# Designing a minibinder for Blastocystis Arp2/3 subunit 5

The binder covers a largely helical surface of actin-related protein 2/3 complex subunit 5 from Blastocystis. Aromatic and aliphatic side chains make up much of this patch, with asparagines and a short loop alongside them.

Target sequence (possibly one domain of the protein): MSTSSQLSSIKNLISDVSRIEENTSKILDILNRTSDSSIPSMVSQLDDEEKPRLLKSIYIGLANPENNGKLLKWFNEISESSNIGVVVKAVNSL

Starting binder, 94 residues: NSELEKEGREYIKRVVEELRKKYPNFPEKIEDLEKILGNVRGKEAADVAEFLKKALKDPEKGIKIAAQEAEKNERVATIKARVAPVLLVLAELS

The predicted pose of the binder on its target:
């Protein structure tokens, strides 16, 4: 599964805000399969609307206390690459 | 060390109660914190209490600390990663 294909799938799955919770299991499956080295590049291609949408799915996945190492790497990369408002937007949408 | 565990648990309780007093208009956010922090195990309490001392002063730094600790203890890092963004939102609403 290519990085380009993974990114396109993520963007499609988060494109409708009302379906993000419905799509979260598919989103998390992609995030957990992404190589650690690809995460910075993929995050750099997300815009300020897409980042809080993806964080919403990440937060849902973090409620499960197990096997979160990969999700925490995604979380860190998104939070480092964006302003404080992205994190606030994501937490407020829960 | 049971003394450190006891001190940690007591500090965590005080933080929740003080945040409830400080942010009376945001009971949902306080309930979220209380539920997340309720998952802290006895042996984790001192570590989480020390984290809270830092994250209350600087929630953005708290987010980065949580992500960096994933390799050592994913469970505790998950708790921290869920707590710090809520603290950030509360700080921004004030």
């Amino acid at each position: 599964m290519s990085t380009s294909s993974q990114l396109s799938s993520i963007k499609n799955l988060i494109s409708d805000v009302s379906r993000i919770e419905e799509n979260t299991s598919k989103i998390l499956d992609i995030l957990n399969r992404t190589s650690d080295s690809s995460i910075p590049s993929m995050v750099s291609q997300l815009d300020d609307e897409e980042k809080p949408r993806l964080l919403k799915s990440i937060y849902i996945g973090l409620a499960n206390p197990e096997n979160n190492g990969k999700l925490l790497k995604w979380f860190n990369e998104i939070s480092e690459s964006s302003n404080i408002g992205v994190v606030v937007k994501a937490v407020n949408s829960l | 060390n049971s003394e450190l565990e006891k001190e940690g648990r007591e500090y965590i309780k005080r933080v929740v109660e003080e945040l409830r007093k400080k942010y009376p208009n945001f009971p949902e956010k306080i309930e979220d914190l209380e539920k997340i922090l309720g998952n802290v195990r006895g042996k984790e309490a001192a570590d989480v209490a020390e984290f809270l001392k830092k994250a209350l002063k600087d929630p953005e730094k708290g987010i980065k600390i949580a992500a960096q600790e994933a390799e050592k203890n994913e469970r505790v890092a998950t708790i921290k990663a869920r707590v710090a963004p809520v603290l950030l939102v509360l700080a921004e609403l004030s």

All structures and outcomes here are computed, with a model's interface score standing in for measured binding. Each variant is made from the incumbent, the best design so far, and compared with it. Edited residues always belong to the binder.

## Contacts along binder helices 4 and 5

The first variant has glutamine in place of Ala67, methionine in place of Ala70 and asparagine in place of Thr78. The alanines rest on target Asn76 and Leu72 respectively, while Thr78 meets target Leu62 and hydrogen-bonds to Asn68. The variant is inferior by the score. Gln67 bonds to target Asn76 and Ser79, and Met70 adds Gly69, but Asn78 touches only Pro65 and binder Ala81 leaves target Phe75. The losses may outweigh the new bonds.

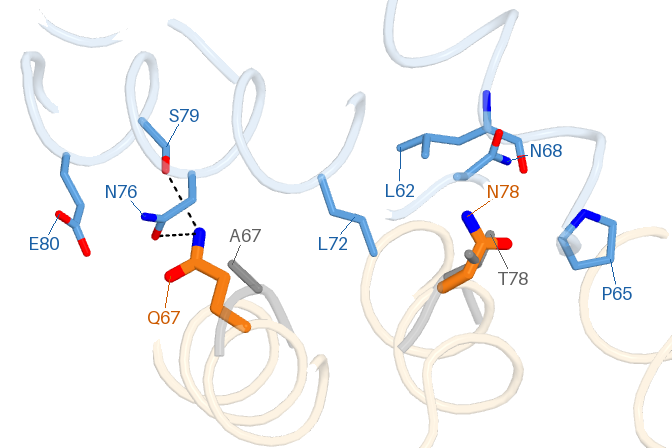
Asparagine at 78 and glutamine at 67 near target Leu62, Asn68 and Asn76, with old side chains gray, new ones orange and target residues blue. Only one of the repeated predictions is pictured each time, with dashes for its possible hydrogen bonds; only those that persist from model to model count as bonds in the text.

Next come tyrosine in place of Lys29, alanine in place of Val89 and asparagine in place of Leu93. Lys29 grazes target Val91 and Asn92, Val89 sits against target Val88 and Val91, and Leu93 has no lasting partner. Predicted affinity is higher, and this becomes the incumbent. Tyr29 and Ala89 both contact target Val91, while Tyr29 and Asn93 hydrogen-bond to target Asn92. Neutral polar groups plausibly suit that amide, though the edits share the credit.

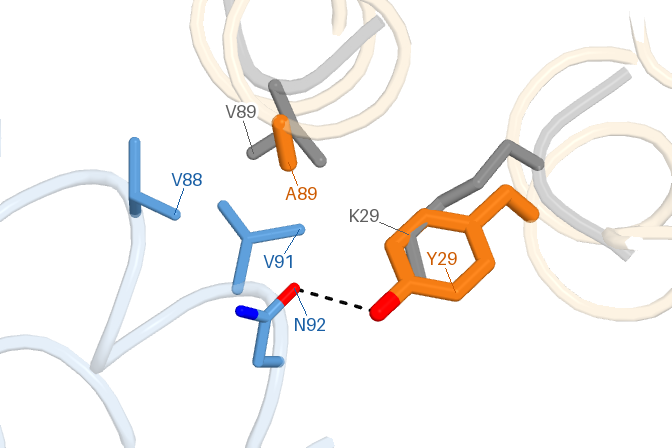
Alanine at 89 and tyrosine at 29 beside target Val88, Val91 and Asn92.

Another variant carries threonine in place of Ala77, lysine in place of Arg82 and isoleucine in place of Leu88. Ala77 brushes target Leu72, Arg82 lies on Leu62 and Ala63, and Leu88 nestles among Ile84, Val87 and Val88. By the score it is far inferior. Thr77 settles on target Leu72 and Lys82 adds a bond to the backbone of Tyr59, but Ile88 only skims Val88. Branching nearer the backbone may spoil the hydrophobic fit at 88.

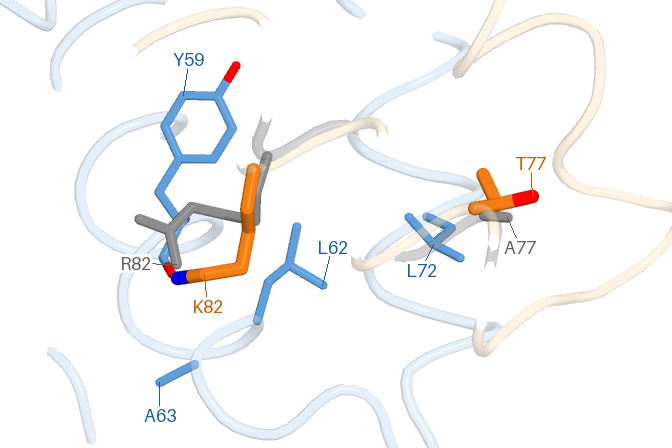
Lysine at 82 and threonine at 77 with target Tyr59, Leu62, Ala63 and Leu72.

With glutamate in place of Ala89, which touches target Val91, predicted affinity is much lower. Glu89 bonds to target Asn92, but binder Asn93 loses its own bond there, and binder Tyr29 and Glu92 come away from target Val91 and Val88. A long, charged side chain seems to disrupt this snug corner.

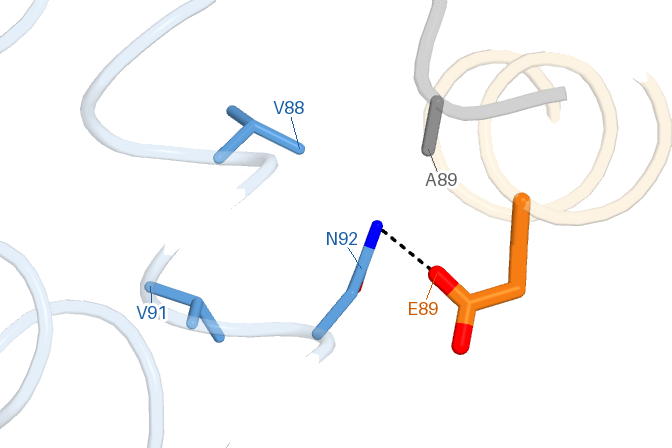
Glutamate at 89 near target Val88, Val91 and Asn92.

## The loop and the central hydrophobic patch

Binder Glu74 lies against target Gly69 and hydrogen-bonds to its backbone. Leucine in place of Glu74 proves far inferior by the score, and the model cannot place the binder reliably. Leucine has no polar group to offer the backbone, which may be part of the reason.

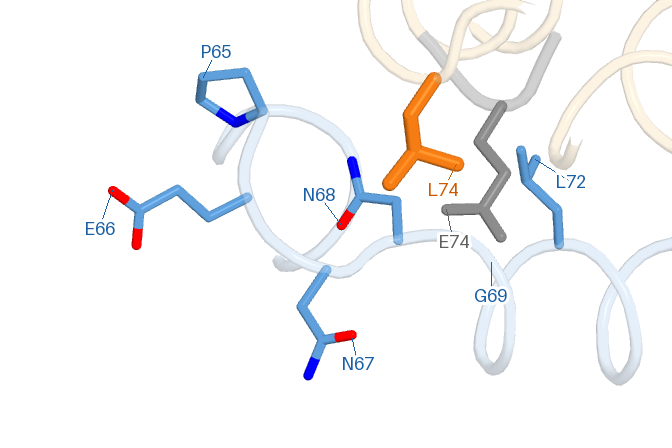
Leucine at 74 beside target residues Pro65 to Gly69 and Leu72.

The next variant combines isoleucine in place of Ala67, lysine in place of Ala77 and aspartate in place of Pro85. Ala67 contacts target Asn76, also bonding to it through backbone; Ala77 grazes Leu72; and Pro85 fits among Tyr59, Phe75 and Val87. Predicted affinity is far lower, with no dependable binding geometry. Burying a carboxylate at 85 is a likely cost, although the other edits may contribute.

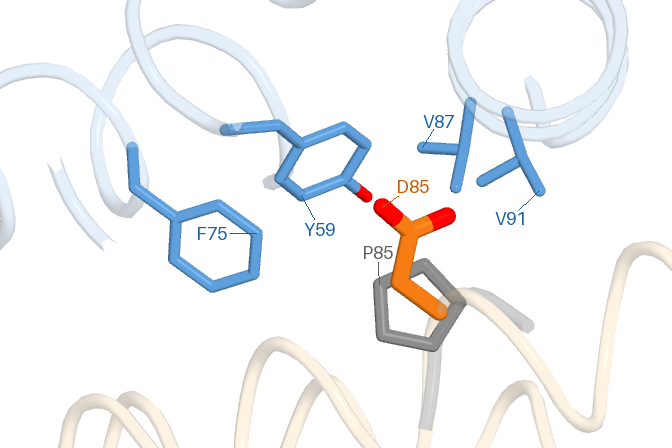
Aspartate at 85, overlaid on the earlier design's pose, with target Tyr59, Phe75, Val87 and Val91.

Threonine in place of Glu74 alters the partner of target Gly69 again. This variant is inferior by the score. Thr74 makes only glancing contact with target Pro65, Gly69 and Leu72 and forms no backbone bond, so it may be too short as well as uncharged.

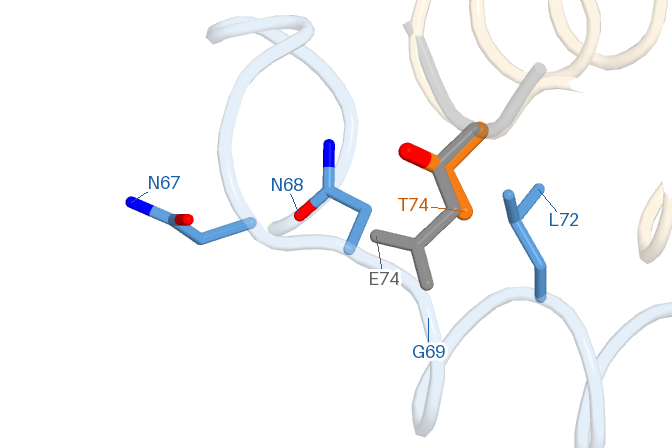
Threonine at 74 near target Asn67, Asn68, Gly69 and Leu72.

## Helix 3 and the flanks of the interface

Binder Lys43, in helix 3, has no regular contact with the target. Glutamate in place of Lys43 gives higher predicted affinity, and the edit is carried forward. Glu43 also stays clear of the target, and binder Thr78 loses its bond to target Asn68. The contacts do not explain the gain.

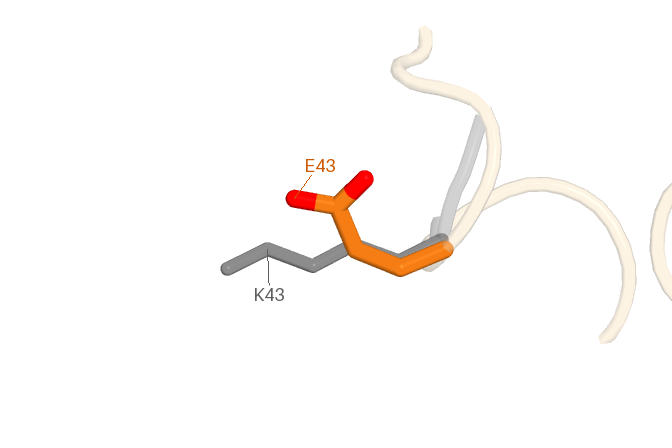
Glutamate at 43, with no target residue close enough to be drawn.

Methionine in place of Ile79, tyrosine in place of Ala89 and glutamine in place of Glu92 are tried together. Ile79 skims target Pro65, Ala89 meets Val91, and Glu92 meets Val88. The result is far inferior by the score. Met79 remains marginal and Gln92 makes only light contact. Tyr89 touches target Val91 and bonds to Asn92, while binder Tyr29 and Asn93 lose their bonds to it. As with glutamate, a large residue at 89 appears to displace its neighbours.

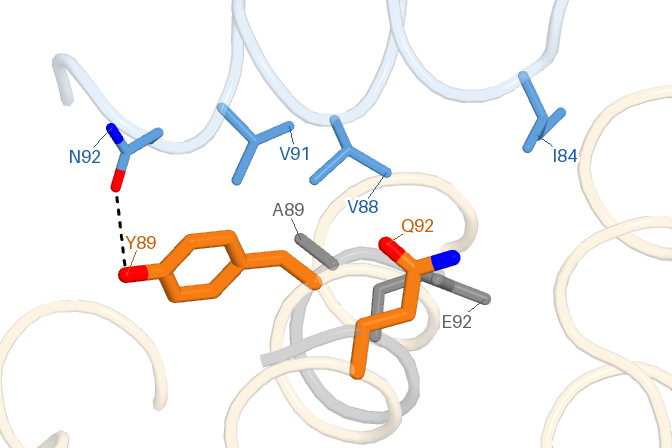
Tyrosine at 89 and glutamine at 92 with target Ile84, Val88, Val91 and Asn92.

## Around target Tyr59 and Phe75

One variant has isoleucine in place of Asn39, arginine in place of Ala81 and asparagine in place of Arg82. The old residues rest, respectively, on target Pro65, on Phe75, and on Tyr59 and Leu62. Predicted affinity is much lower, and the binder's placement becomes uncertain. Arginine may be too bulky against the target's phenylalanine, but no single edit can be blamed.

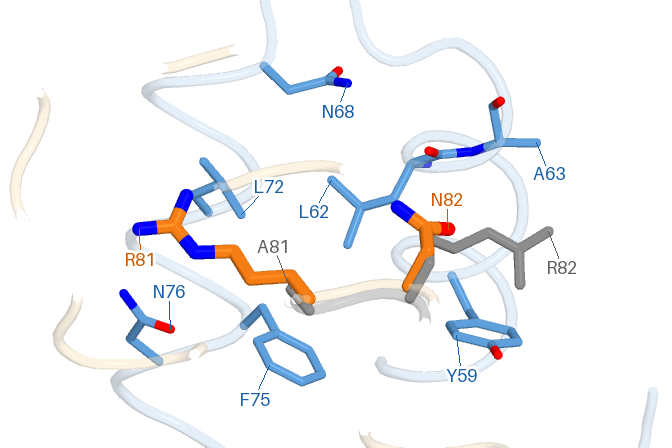
Asparagine at 82 and arginine at 81, overlaid on the earlier design's pose, near target Tyr59, Leu62 and Phe75.

Another takes serine in place of Ala67, valine in place of Ala81 and histidine in place of Arg82, which touch target Asn76, Phe75, and Tyr59 with Leu62. It is inferior by the score. Ser67 makes only faint contact, Val81 adds target Leu72, and His82 trades Leu62 for Ala63. Binder Pro85 loses target Phe75, perhaps because the extra bulk at 81 holds it away.

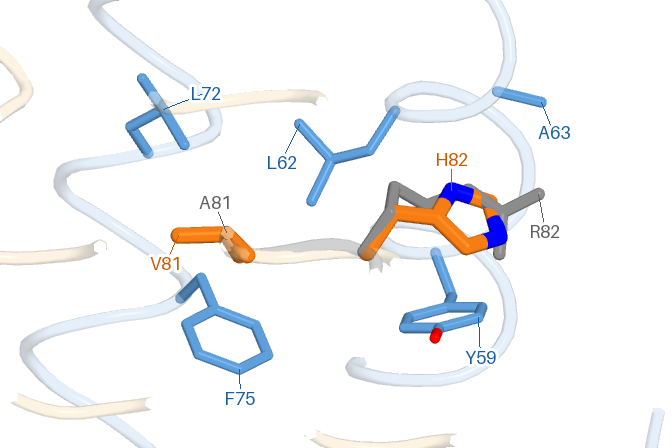
Histidine at 82 and valine at 81 with target Tyr59, Leu62, Ala63, Leu72 and Phe75.

## The edges near target Asn92 and Gly69

Here the edits are glutamate in place of Tyr29, lysine in place of Ile36 and aspartate in place of Glu92. Tyr29 contacts target Val91 and bonds to Asn92, Ile36 has no lasting partner, and Glu92 lies on target Val88. Predicted affinity is far lower. Neither Glu29 nor Lys36 engages the target, and Asp92 just grazes Val88. Contacts shift elsewhere too, with binder Arg82 leaving target Tyr59 and binder Thr78 regaining its bond to target Asn68. Losing the tyrosine is a plausible cause, though it is not tested alone.

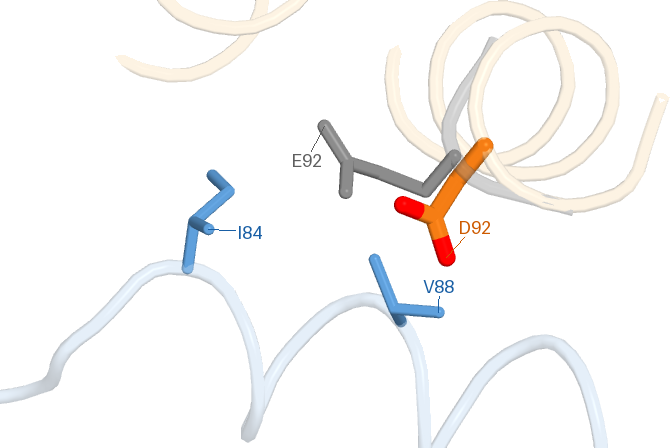
Aspartate at 92 beside target Ile84 and Val88.

In this incumbent, Glu74 touches target Gly69 without a hydrogen bond. Glutamine in place of Glu74 comes out inferior by the score, even though it keeps the contact and bonds to that glycine's backbone. The bond alone is apparently not enough. Since leucine, threonine and glutamine are all neutral, the negative charge may matter.

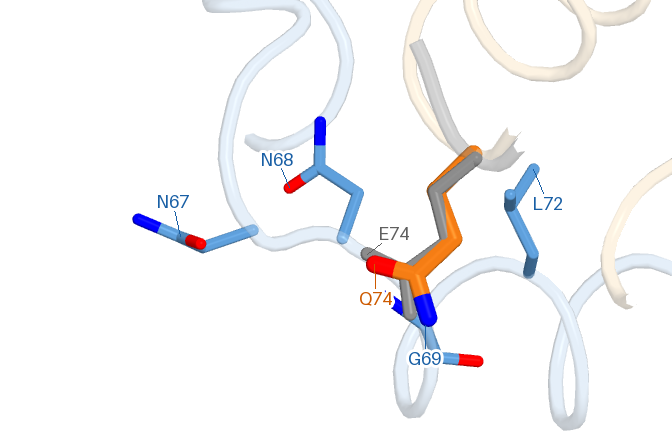
Glutamine at 74 near target Asn67, Asn68, Gly69 and Leu72.

## Helix 4 and the middle of helix 5

Leucine in place of Ala70, a neighbour of target Leu72, yields lower predicted affinity. Leu70 keeps that contact and adds target Gly69 and Lys73. Methionine here also spread further in an inferior variant, suggesting that the site has little use for extra bulk.

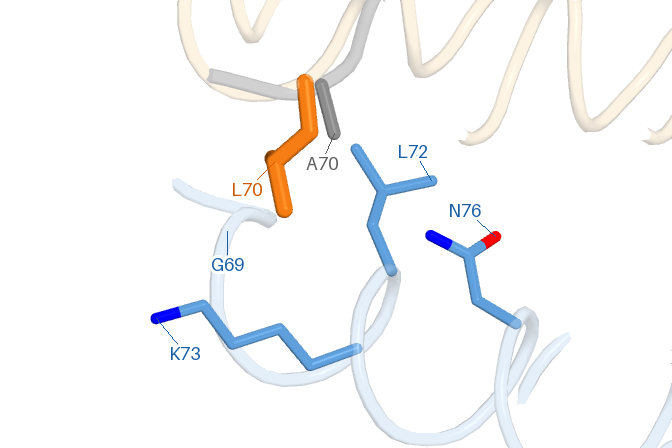
Leucine at 70 with target Gly69, Leu72, Lys73 and Asn76.

Binder Ala81 faces target Phe75. The variant with leucine in place of Ala81 is far inferior by the score. Leu81 still touches the ring and binder Ile63 gains target Ile84, but binder Pro85 loses target Phe75 and binder Tyr29 loses target Val91. The larger side chain probably wedges the surfaces apart, as valine may have done.

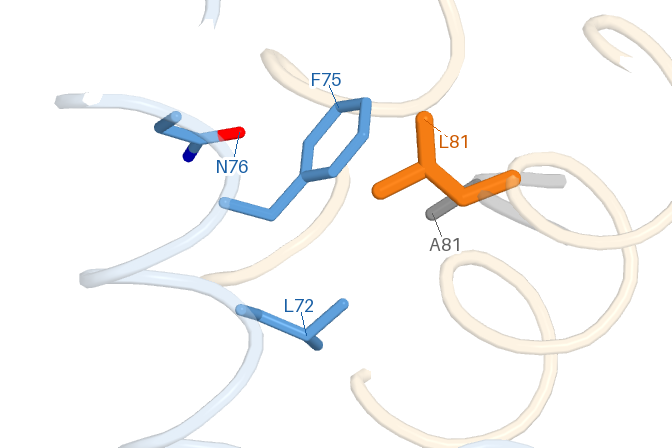
Leucine at 81 beside target Leu72, Phe75 and Asn76.

Binder Ile63 also leans on target Phe75. With arginine in place of Ile63, predicted affinity is much lower. Arg63 leaves the ring and bonds to the backbone of target Ser79, which seems a poor exchange for hydrophobic cover.

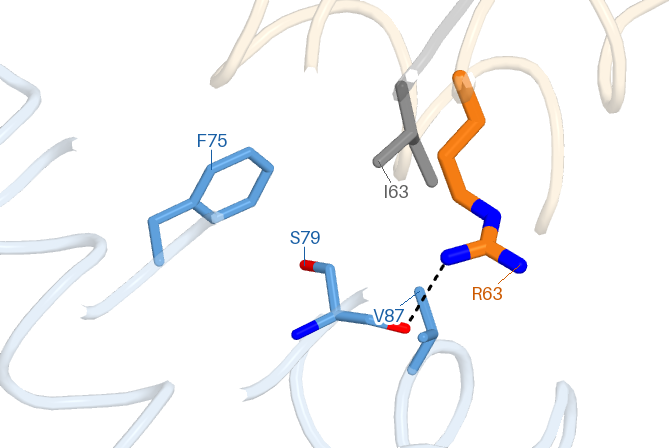
Arginine at 63 near target Phe75, Ser79 and Val87.

The next set is leucine in place of Asn39, lysine in place of Glu60 and isoleucine in place of Pro85. Asn39 touches target Pro65, Glu60 touches Ile84, and Pro85 meets Phe75 and Val87. The score marks it far inferior. Leu39 loses contact, Lys60 bonds to the backbones of target Ser79 and Ser82, and Ile85 meets Tyr59, Phe75 and Val91. Binder Lys64 gains a salt bridge to target Glu80, but binder Arg41 and Arg75 lose theirs to target Glu66, and binder Ala81 leaves target Phe75. Such scattered changes suggest a less favorable seating of the whole binder.

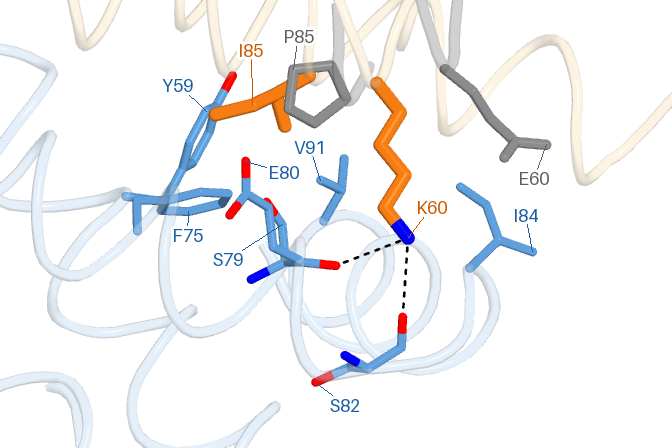
Isoleucine at 85 and lysine at 60 with target Tyr59, Phe75, Ser79, Ser82, Ile84 and Val91.

## The rim and the length of helix 5

A further variant has leucine in place of Asp32, methionine in place of Lys80 and aspartate in place of Glu92. Of the old residues, only Glu92 has a steady partner, target Val88. It is superior by the score and becomes the incumbent. Leu32 brushes target Leu94, Met80 stays off the target, and Asp92 keeps Val88. Binder Thr78 regains its bond to target Asn68, while binder Asn39 leaves target Pro65. These changes do not clearly explain the gain, and Asp92 also appeared in a far inferior variant.

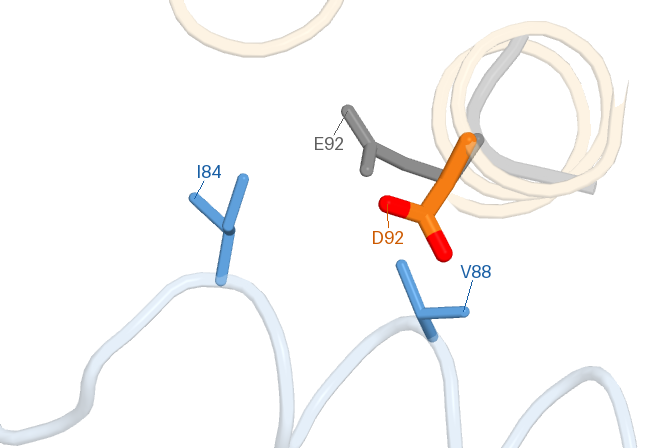
Aspartate at 92 with target Ile84 and Val88.

Leucine in place of Glu74 is now joined by glycine in place of Ala81 and threonine in place of Ala89. Glu74 bonds to the backbone of target Gly69, and the alanines contact target Phe75 and Val91. Predicted affinity is far lower, and the model finds no reliable arrangement. Leu74 alone had this effect earlier, so little can be inferred about the other two edits.

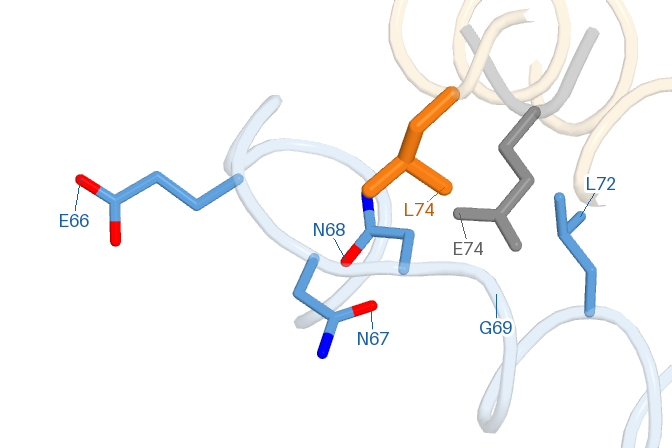
Leucine at 74 beside target residues Glu66 to Gly69 and Leu72.

## What the target wants

The best design carries Tyr29, Leu32, Glu43, Met80, Ala89, Asp92 and Asn93. Its predicted affinity is far higher than that of the start, and its modelled interface is confident.

Final sequence: NSELEKEGREYIKRVVEELRKKYPNFPEYIELLEKILGNVRGEEAADVAEFLKKALKDPEKGIKIAAQEAEKNERVATIMARVAPVLLALADNS

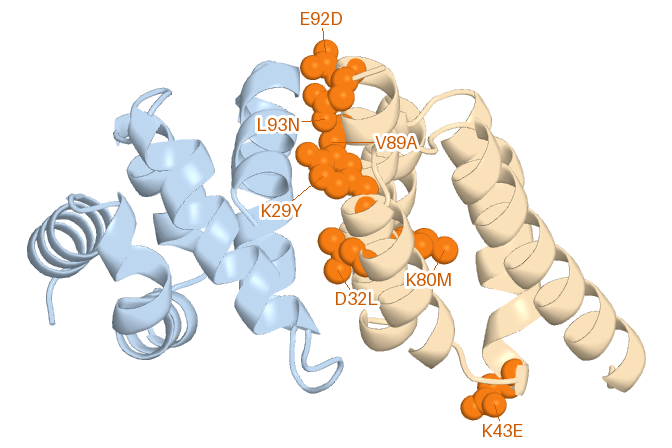
The final complex, with the target pale blue, the binder pale orange and side chains that differ from the start as orange spheres.

The predictions favor a close, mostly hydrophobic fit along binder helix 5. Pro85 sits among target Tyr59, Phe75 and Val87, and Leu88 covers target Ile84, Val87 and Val88. Thr78 and Arg82 extend the interface over target Leu62. Edits at these four positions come only in combinations, so their individual importance is less certain. Single edits support alanine at 70, 81 and 89, and isoleucine over arginine at 63.

At the edges, the predictions favor glutamate at binder position 74 beside target Gly69, and neutral hydrogen-bonding side chains, Tyr29 and Asn93, around target Asn92. Glutamate at 43 also helps, for no evident reason. They disfavor enlarging the close-fitting alanines, putting charge against the hydrophobic patch, and gaining a hydrogen bond at the expense of existing packing.